# Side-chain changes in a minibinder against FlaF

The target was the flagellar biosynthesis regulator FlaF from Hyphomicrobiales. The site was a mostly helical surface where hydrophobic side chains lay among serines and charged residues.

Target sequence: MYQFSYSEIRQESGADSRERERQALDRAIELMERAETAGAHSSETVEAIYATRTLWSILVEDLANPDNSLSEELRASLISIGLWVMREADAIRLGKAKSFRGIIDVTAMIREGLE

Starting binder, 89 residues: PSEEELEEANESYYDKMLRKIIQIFKDARKAVKKVSKSLSPEEAREFKRQVWPMAILSFGKLFKAPPSEQAEIVEEYEEKIAKIIKKFQ

In silico complex, binder last:
Amino acid sequence: MYQFSYSEIRQESGADSRERERQALDRAIELMERAETAGAHSSETVEAIYATRTLWSILVEDLANPDNSLSEELRASLISIGLWVMREADAIRLGKAKSFRGIIDVTAMIREGLE
Amino acid sequence: PSEEELEEANESYYDKMLRKIIQIFKDARKAVKKVSKSLSPEEAREFKRQVWPMAILSFGKLFKAPPSEQAEIVEEYEEKIAKIIKKFQ
């Protein structure tokens, strides 16, 4: 099975690319919000962790590219945020953290910056 | 038992600082929604362009900072956000 959603995010540029990135962030947020309602040990939680980690690994890889138009300092800060998001998602999976609330808030903040 | 408890307390303090920055940014988002009804789309975009780097850079600084520096980073962030909000009022 192809990762067509990843390809759609990565292959588009300009305004369409930003819109697809916003949509991917919105989907991750929606999954995490459903997981909050469904609770720990739910299939929704497993799906949200996977989707969020996948999204942020792609974003971090793009931010590591020096051809990215963002400044070096901003890219470094966003990479740090992405690494934290993936750590926090793993903490939820392992039962060390209870809520997606922090990840949701951070992801929504980044999503608004793509407008 | 105390070393692990101290490390968890430090992580909890770190999480509290990040949650405070996130909450402040969420409050700025709500203010943008309210104010953007009387602003042009271009003015709303410019407000976000000034707010976003501050929030993101502060978040990154907190992620790397020792506990002794975190309160100053939060204070600096709050001051910068307040100035930006004032510029658009």

All structures and outcomes were computed rather than measured, with each effect judged by comparing predicted interfaces. Each candidate was made from the best design so far, the incumbent, and compared with it. Mutations always refer to the binder.

1. With F63→A in helix 2, interaction with the target was predicted to be essentially unaffected. The phenylalanine had rested against target S80 and W84, whereas alanine made no steady contact. The ring apparently contributed little overall, and the starting design remained the incumbent.

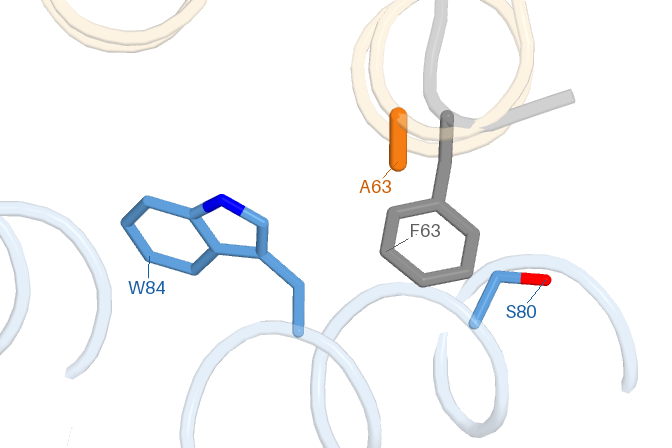
F63→A beside target S80 and W84, with the old side chain gray, the new one orange and target residues blue. These views use one predicted model apiece and draw its polar contacts as dashes; the text goes by what most predictions agree on, which may be fewer bonds.

2. L57→F and G60→S, both in helix 2, produced little change in predicted binding. Phenylalanine met target E73 and L74 just as leucine had. Serine made fuller contact with target S77 than glycine, and binder W52 reached target L74. These additions brought no clear benefit, and neither mutation was kept.

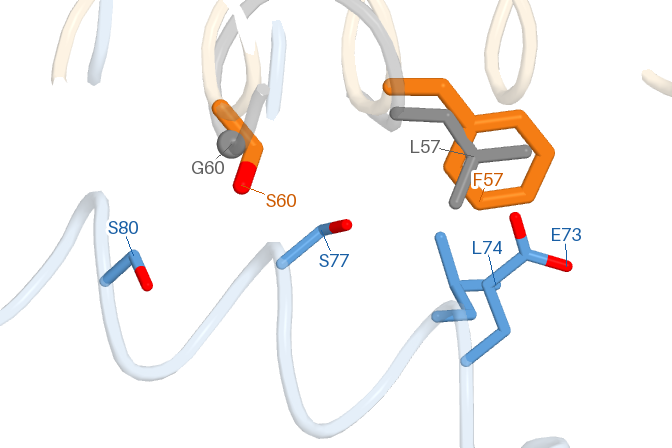
L57→F and G60→S with target E73, L74, S77 and S80.

3. For the candidate with E11→R and F63→V, modelled binding improved greatly. In helix 1, glutamate had only grazed target R87, while arginine formed a salt bridge with target E88. Valine preserved the contacts with target S80 and W84. Binder Y14 also settled against target W84 with a hydrogen bond, and binder F25 reached target E112. Charge pairing plausibly helped, but neither mutation was tested alone. Both were carried forward.

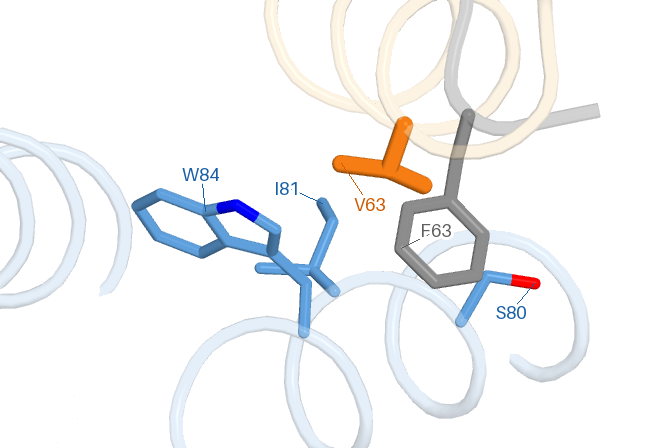
F63→V with target S80, I81 and W84.

4. The candidate with F59→H and G60→S was predicted to bind far less tightly than the incumbent. In helix 2, F59 had touched target I81, W84 and V106; histidine retained only I81. Serine hydrogen-bonded to target S77, but binder V63 and K64 lost target S80. Since G60→S had been tolerated in candidate 2, the likelier cause was a smaller, polar ring in a hydrophobic patch. The pair was dropped.

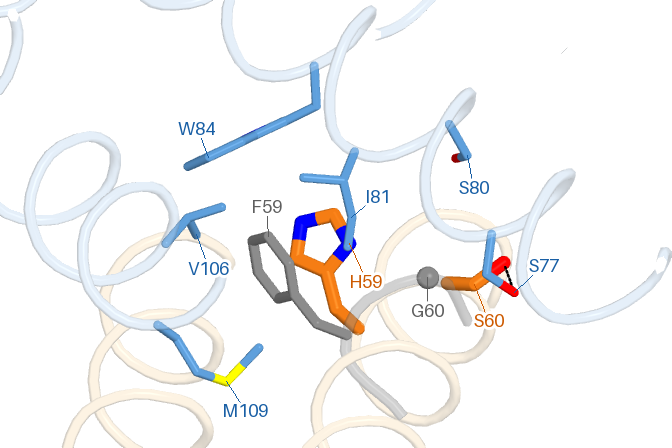
F59→H and G60→S with target S77, S80, I81, W84, V106 and M109.

5. With F25→Y and L57→F, the computed interaction was about the same. In helix 1, tyrosine still lay against target M109 and now hydrogen-bonded to target E112. Position 57 kept its partners, and binder W52 again reached target L74. The new hydrogen bond may merely have replaced bonds to water. The incumbent stayed.

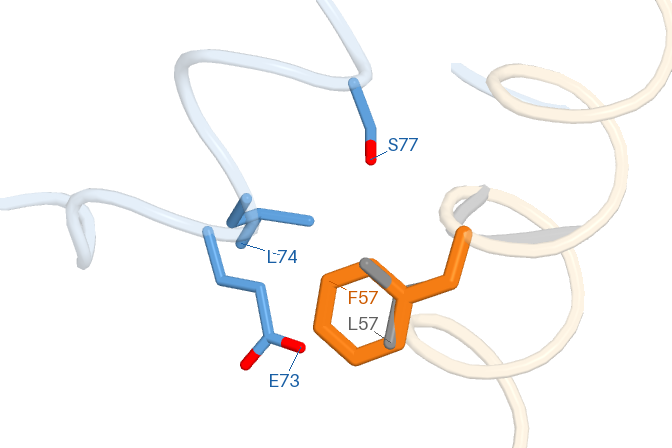
L57→F with target E73, L74 and S77.

6. I22→M in helix 1 and I56→M in helix 2 produced much weaker predicted binding. M22 kept target D105 and M109 but lost V106. M56 gave up target L78 while gaining I110, G113 and a backbone hydrogen bond with S77. Binder Y14 lost its hydrogen bond, and binder F25 and R29 no longer pressed against target E112. Flexible methionines may have fitted less well than branched isoleucines, though the effects could not be separated. Neither was kept.

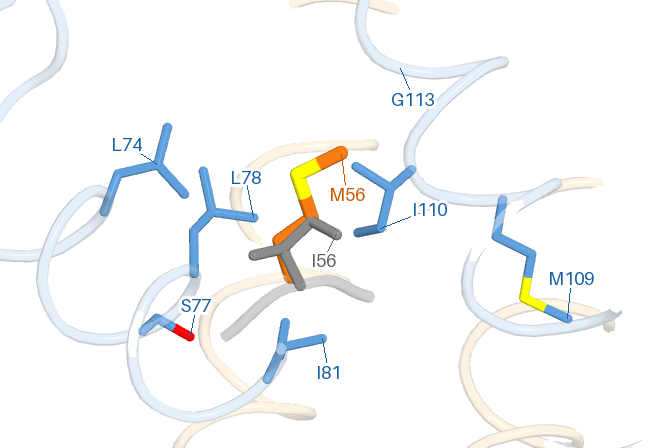
I56→M with target L74, S77, L78, I110 and G113.

7. For R11→W with I22→Y, modelled binding deteriorated sharply. Tryptophan lay against target loop residues K96 and A97, but the salt bridge to target E88 was gone. Tyrosine retained target D105 while losing the hydrophobic V106 and M109. Either the lost charge pair or the lost nonpolar contact could explain the decline, and the incumbent stood.

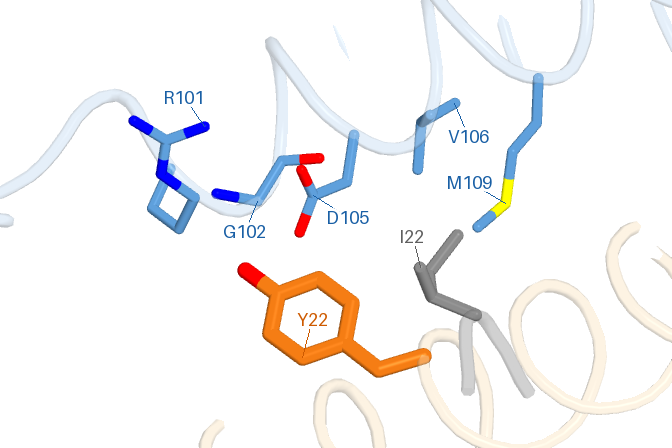
I22→Y with target R101, G102, D105, V106 and M109.

8. The Y14→F candidate was predicted to bind more tightly than the incumbent. Removing the hydroxyl from this helix 1 ring ended its hydrogen bond to target W84, yet the side chains stayed together. Binder L18 gained target G102 and V106, and binder A55 gained target M109. A purely nonpolar ring perhaps let the helices seat more closely. This became the incumbent.

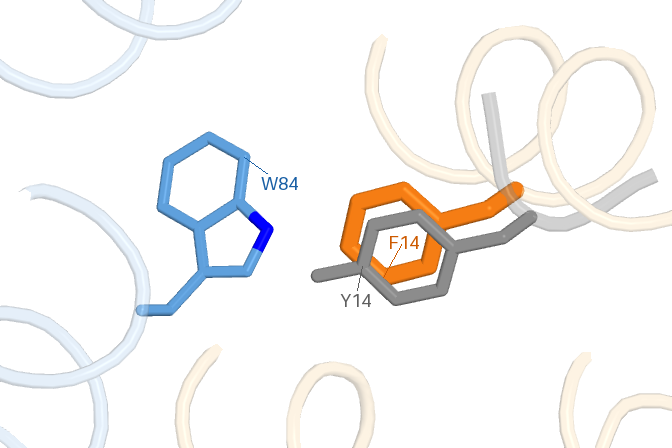
Y14→F with target W84.

9. With R11→M and R29→Y, both in helix 1, the interaction was predicted to be disfavoured. The arginines had formed salt bridges with target E88 and E112, respectively. Methionine only brushed target K96, and tyrosine found no lasting partner. Leaving these glutamates unpaired probably accounted for the decline, in unknown proportions. Both arginines stayed.

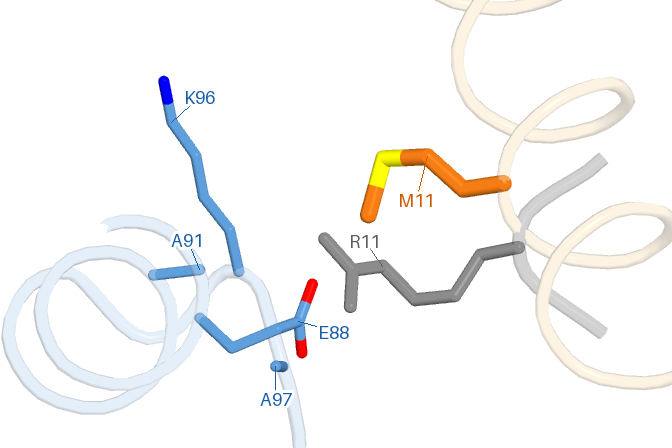
R11→M with target E88, A91, K96 and A97.

10. V63→M produced weaker computed binding. Methionine added target I81 to valine's contacts with S80 and W84. However, binder F59 traded target W84 for M109, binder I22 lost target M109, and binder L18 lost target G102. The longer chain seemed to unsettle the surrounding fit, and valine was retained.

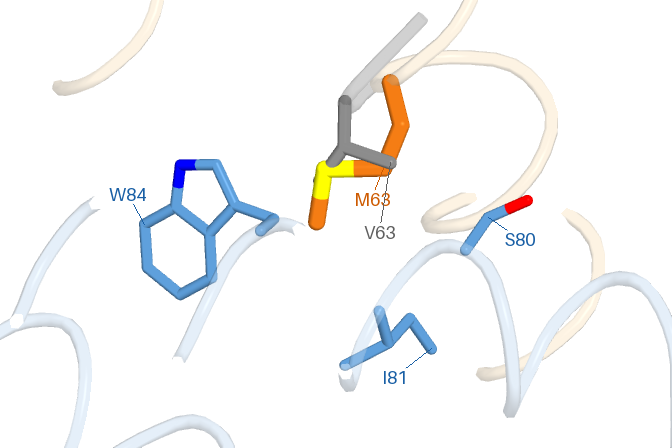
V63→M with target S80, I81 and W84.

11. For K64→T in helix 2, predicted binding persisted almost unchanged. Lysine had leaned on target S80, which the shorter threonine scarcely reached. That contact appeared dispensable, but the mutation offered no clear gain and was not kept.

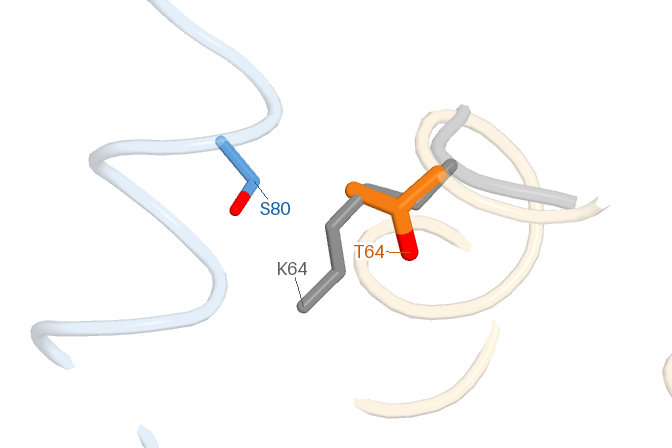
K64→T with target S80.

12. The candidate with L18→S and I22→F, both in helix 1, was expected to bind about as tightly as the incumbent. Serine gave up leucine's contacts with target W84, G102 and V106, while phenylalanine preserved those with target D105, V106 and M109. Either L18 mattered little or the larger ring compensated for its loss. The incumbent remained.

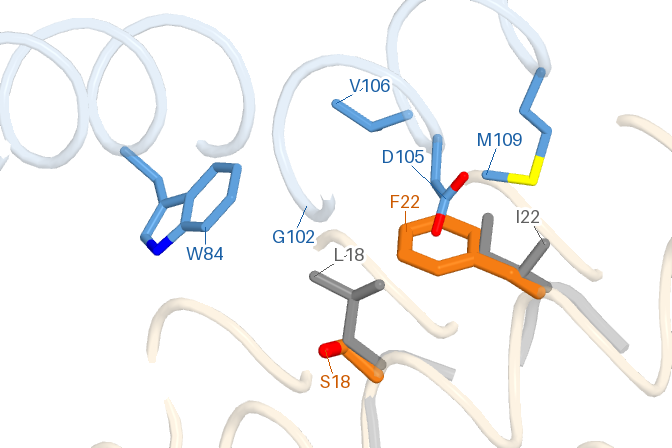
L18→S and I22→F with target W84, G102, D105, V106 and M109.

13. With L18→Y and I22→K, the modelled interaction was strongly disfavoured. Tyrosine hydrogen-bonded to target D105 but left W84 and V106. Lysine lost target V106 and only skimmed D105 and M109, forming no salt bridge. Binder W52 and A55 also lost target I110 and M109, respectively. Placing a charge over hydrophobic surface may have been costly, though tyrosine could have contributed. Both were discarded.

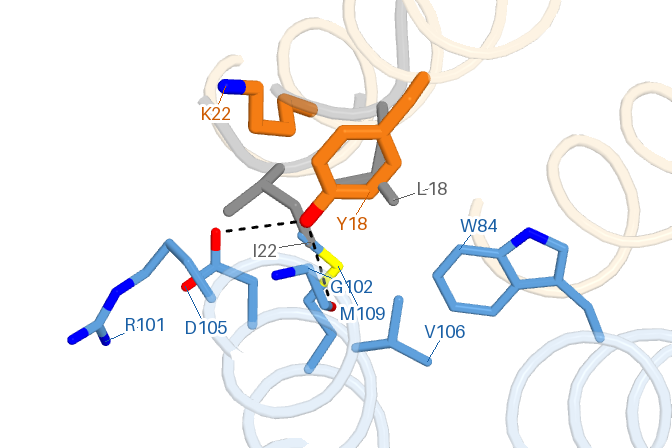
L18→Y and I22→K with target W84, G102, D105, V106 and M109.

14. K48→R in helix 2 left predicted binding essentially unaltered. Lysine had made only glancing contact with target G113 and E115, and arginine held no consistent contact. Exchanging positive side chains at the rim apparently mattered little, and lysine stayed.

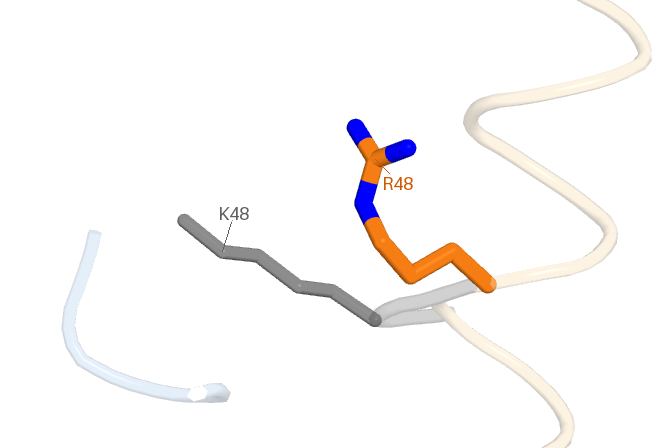
K48→R, with the old binder overlaid on the new pose and no target residue near enough to draw.

15. For F59→I with G60→Q, computed binding deteriorated greatly. F59 had nestled among target I81, W84 and V106, with G60 just touching target S77, S80 and I81. The mutant could not be placed reliably on the target, so its contacts offered no explanation. Loss of the ring and crowding by glutamine were both plausible causes. Neither mutation was kept.

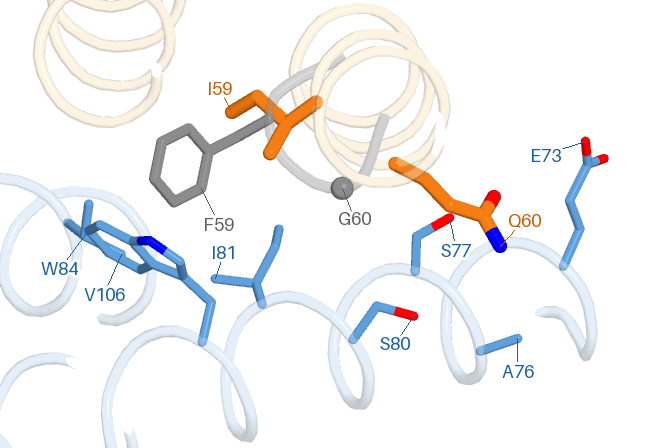
F59→I and G60→Q with target S77, S80, I81, W84 and V106.

16. The candidate with P53→E and I56→V, both in helix 2, was predicted to bind more tightly than the incumbent. Glutamate touched target L74 as proline had, and valine kept target L74 and L78 while losing I110. These contacts did not explain the gain. Replacing proline may have relaxed the helix, or valine may have fitted more easily, but neither was isolated. Both were kept.

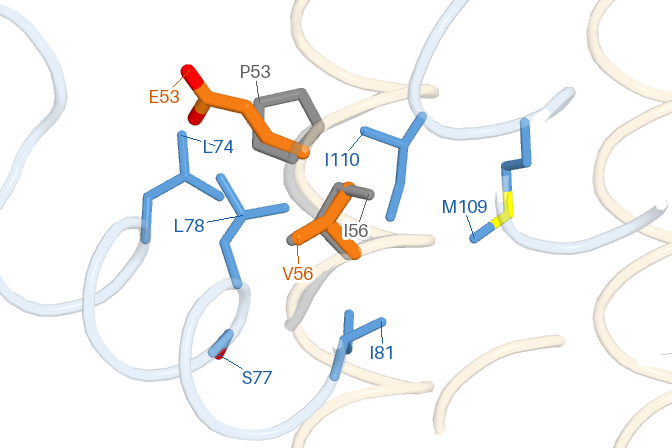
P53→E and I56→V with target L74, S77, L78, I81, M109 and I110.

Candidate 16 was the best overall, with far better predicted binding than the start. It carried E11→R, Y14→F, P53→E, I56→V and F63→V.

Final sequence: PSEEELEEANRSYFDKMLRKIIQIFKDARKAVKKVSKSLSPEEAREFKRQVWEMAVLSFGKLVKAPPSEQAEIVEEYEEKIAKIIKKFQ

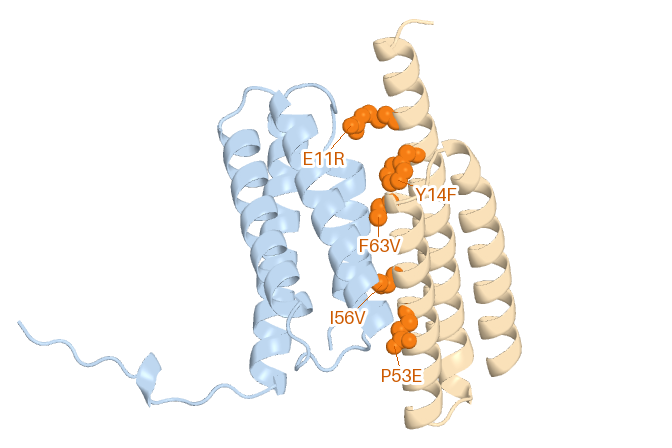
The final complex, with the target pale blue, the binder pale orange and side chains that differ from the start as orange spheres.

The predictions favoured a hydrophobic centre flanked by positive charges. At the centre, they preferred phenylalanine at binder position 14 against target W84, and at 59 against target I81, W84 and V106. Binder position 22 fared best with a nonpolar side chain, isoleucine or phenylalanine, reaching target V106 and M109. Compact valines suited binder position 56, against target L74 and L78, and position 63, against target S80 and W84. Binder F25 and W52 added aromatic contact around target M109, although W52 was never varied. On the flanks, binder R11 and R29 paired with target E88 and E112, while binder positions 48, 57 and 64 tolerated the substitutions tried.

The predictions argued against methionine at binder position 63. With less certainty, because these mutations came in pairs, they also argued against removing the flanking arginines, replacing F59, putting methionine at 56, or putting methionine, tyrosine or lysine at 22.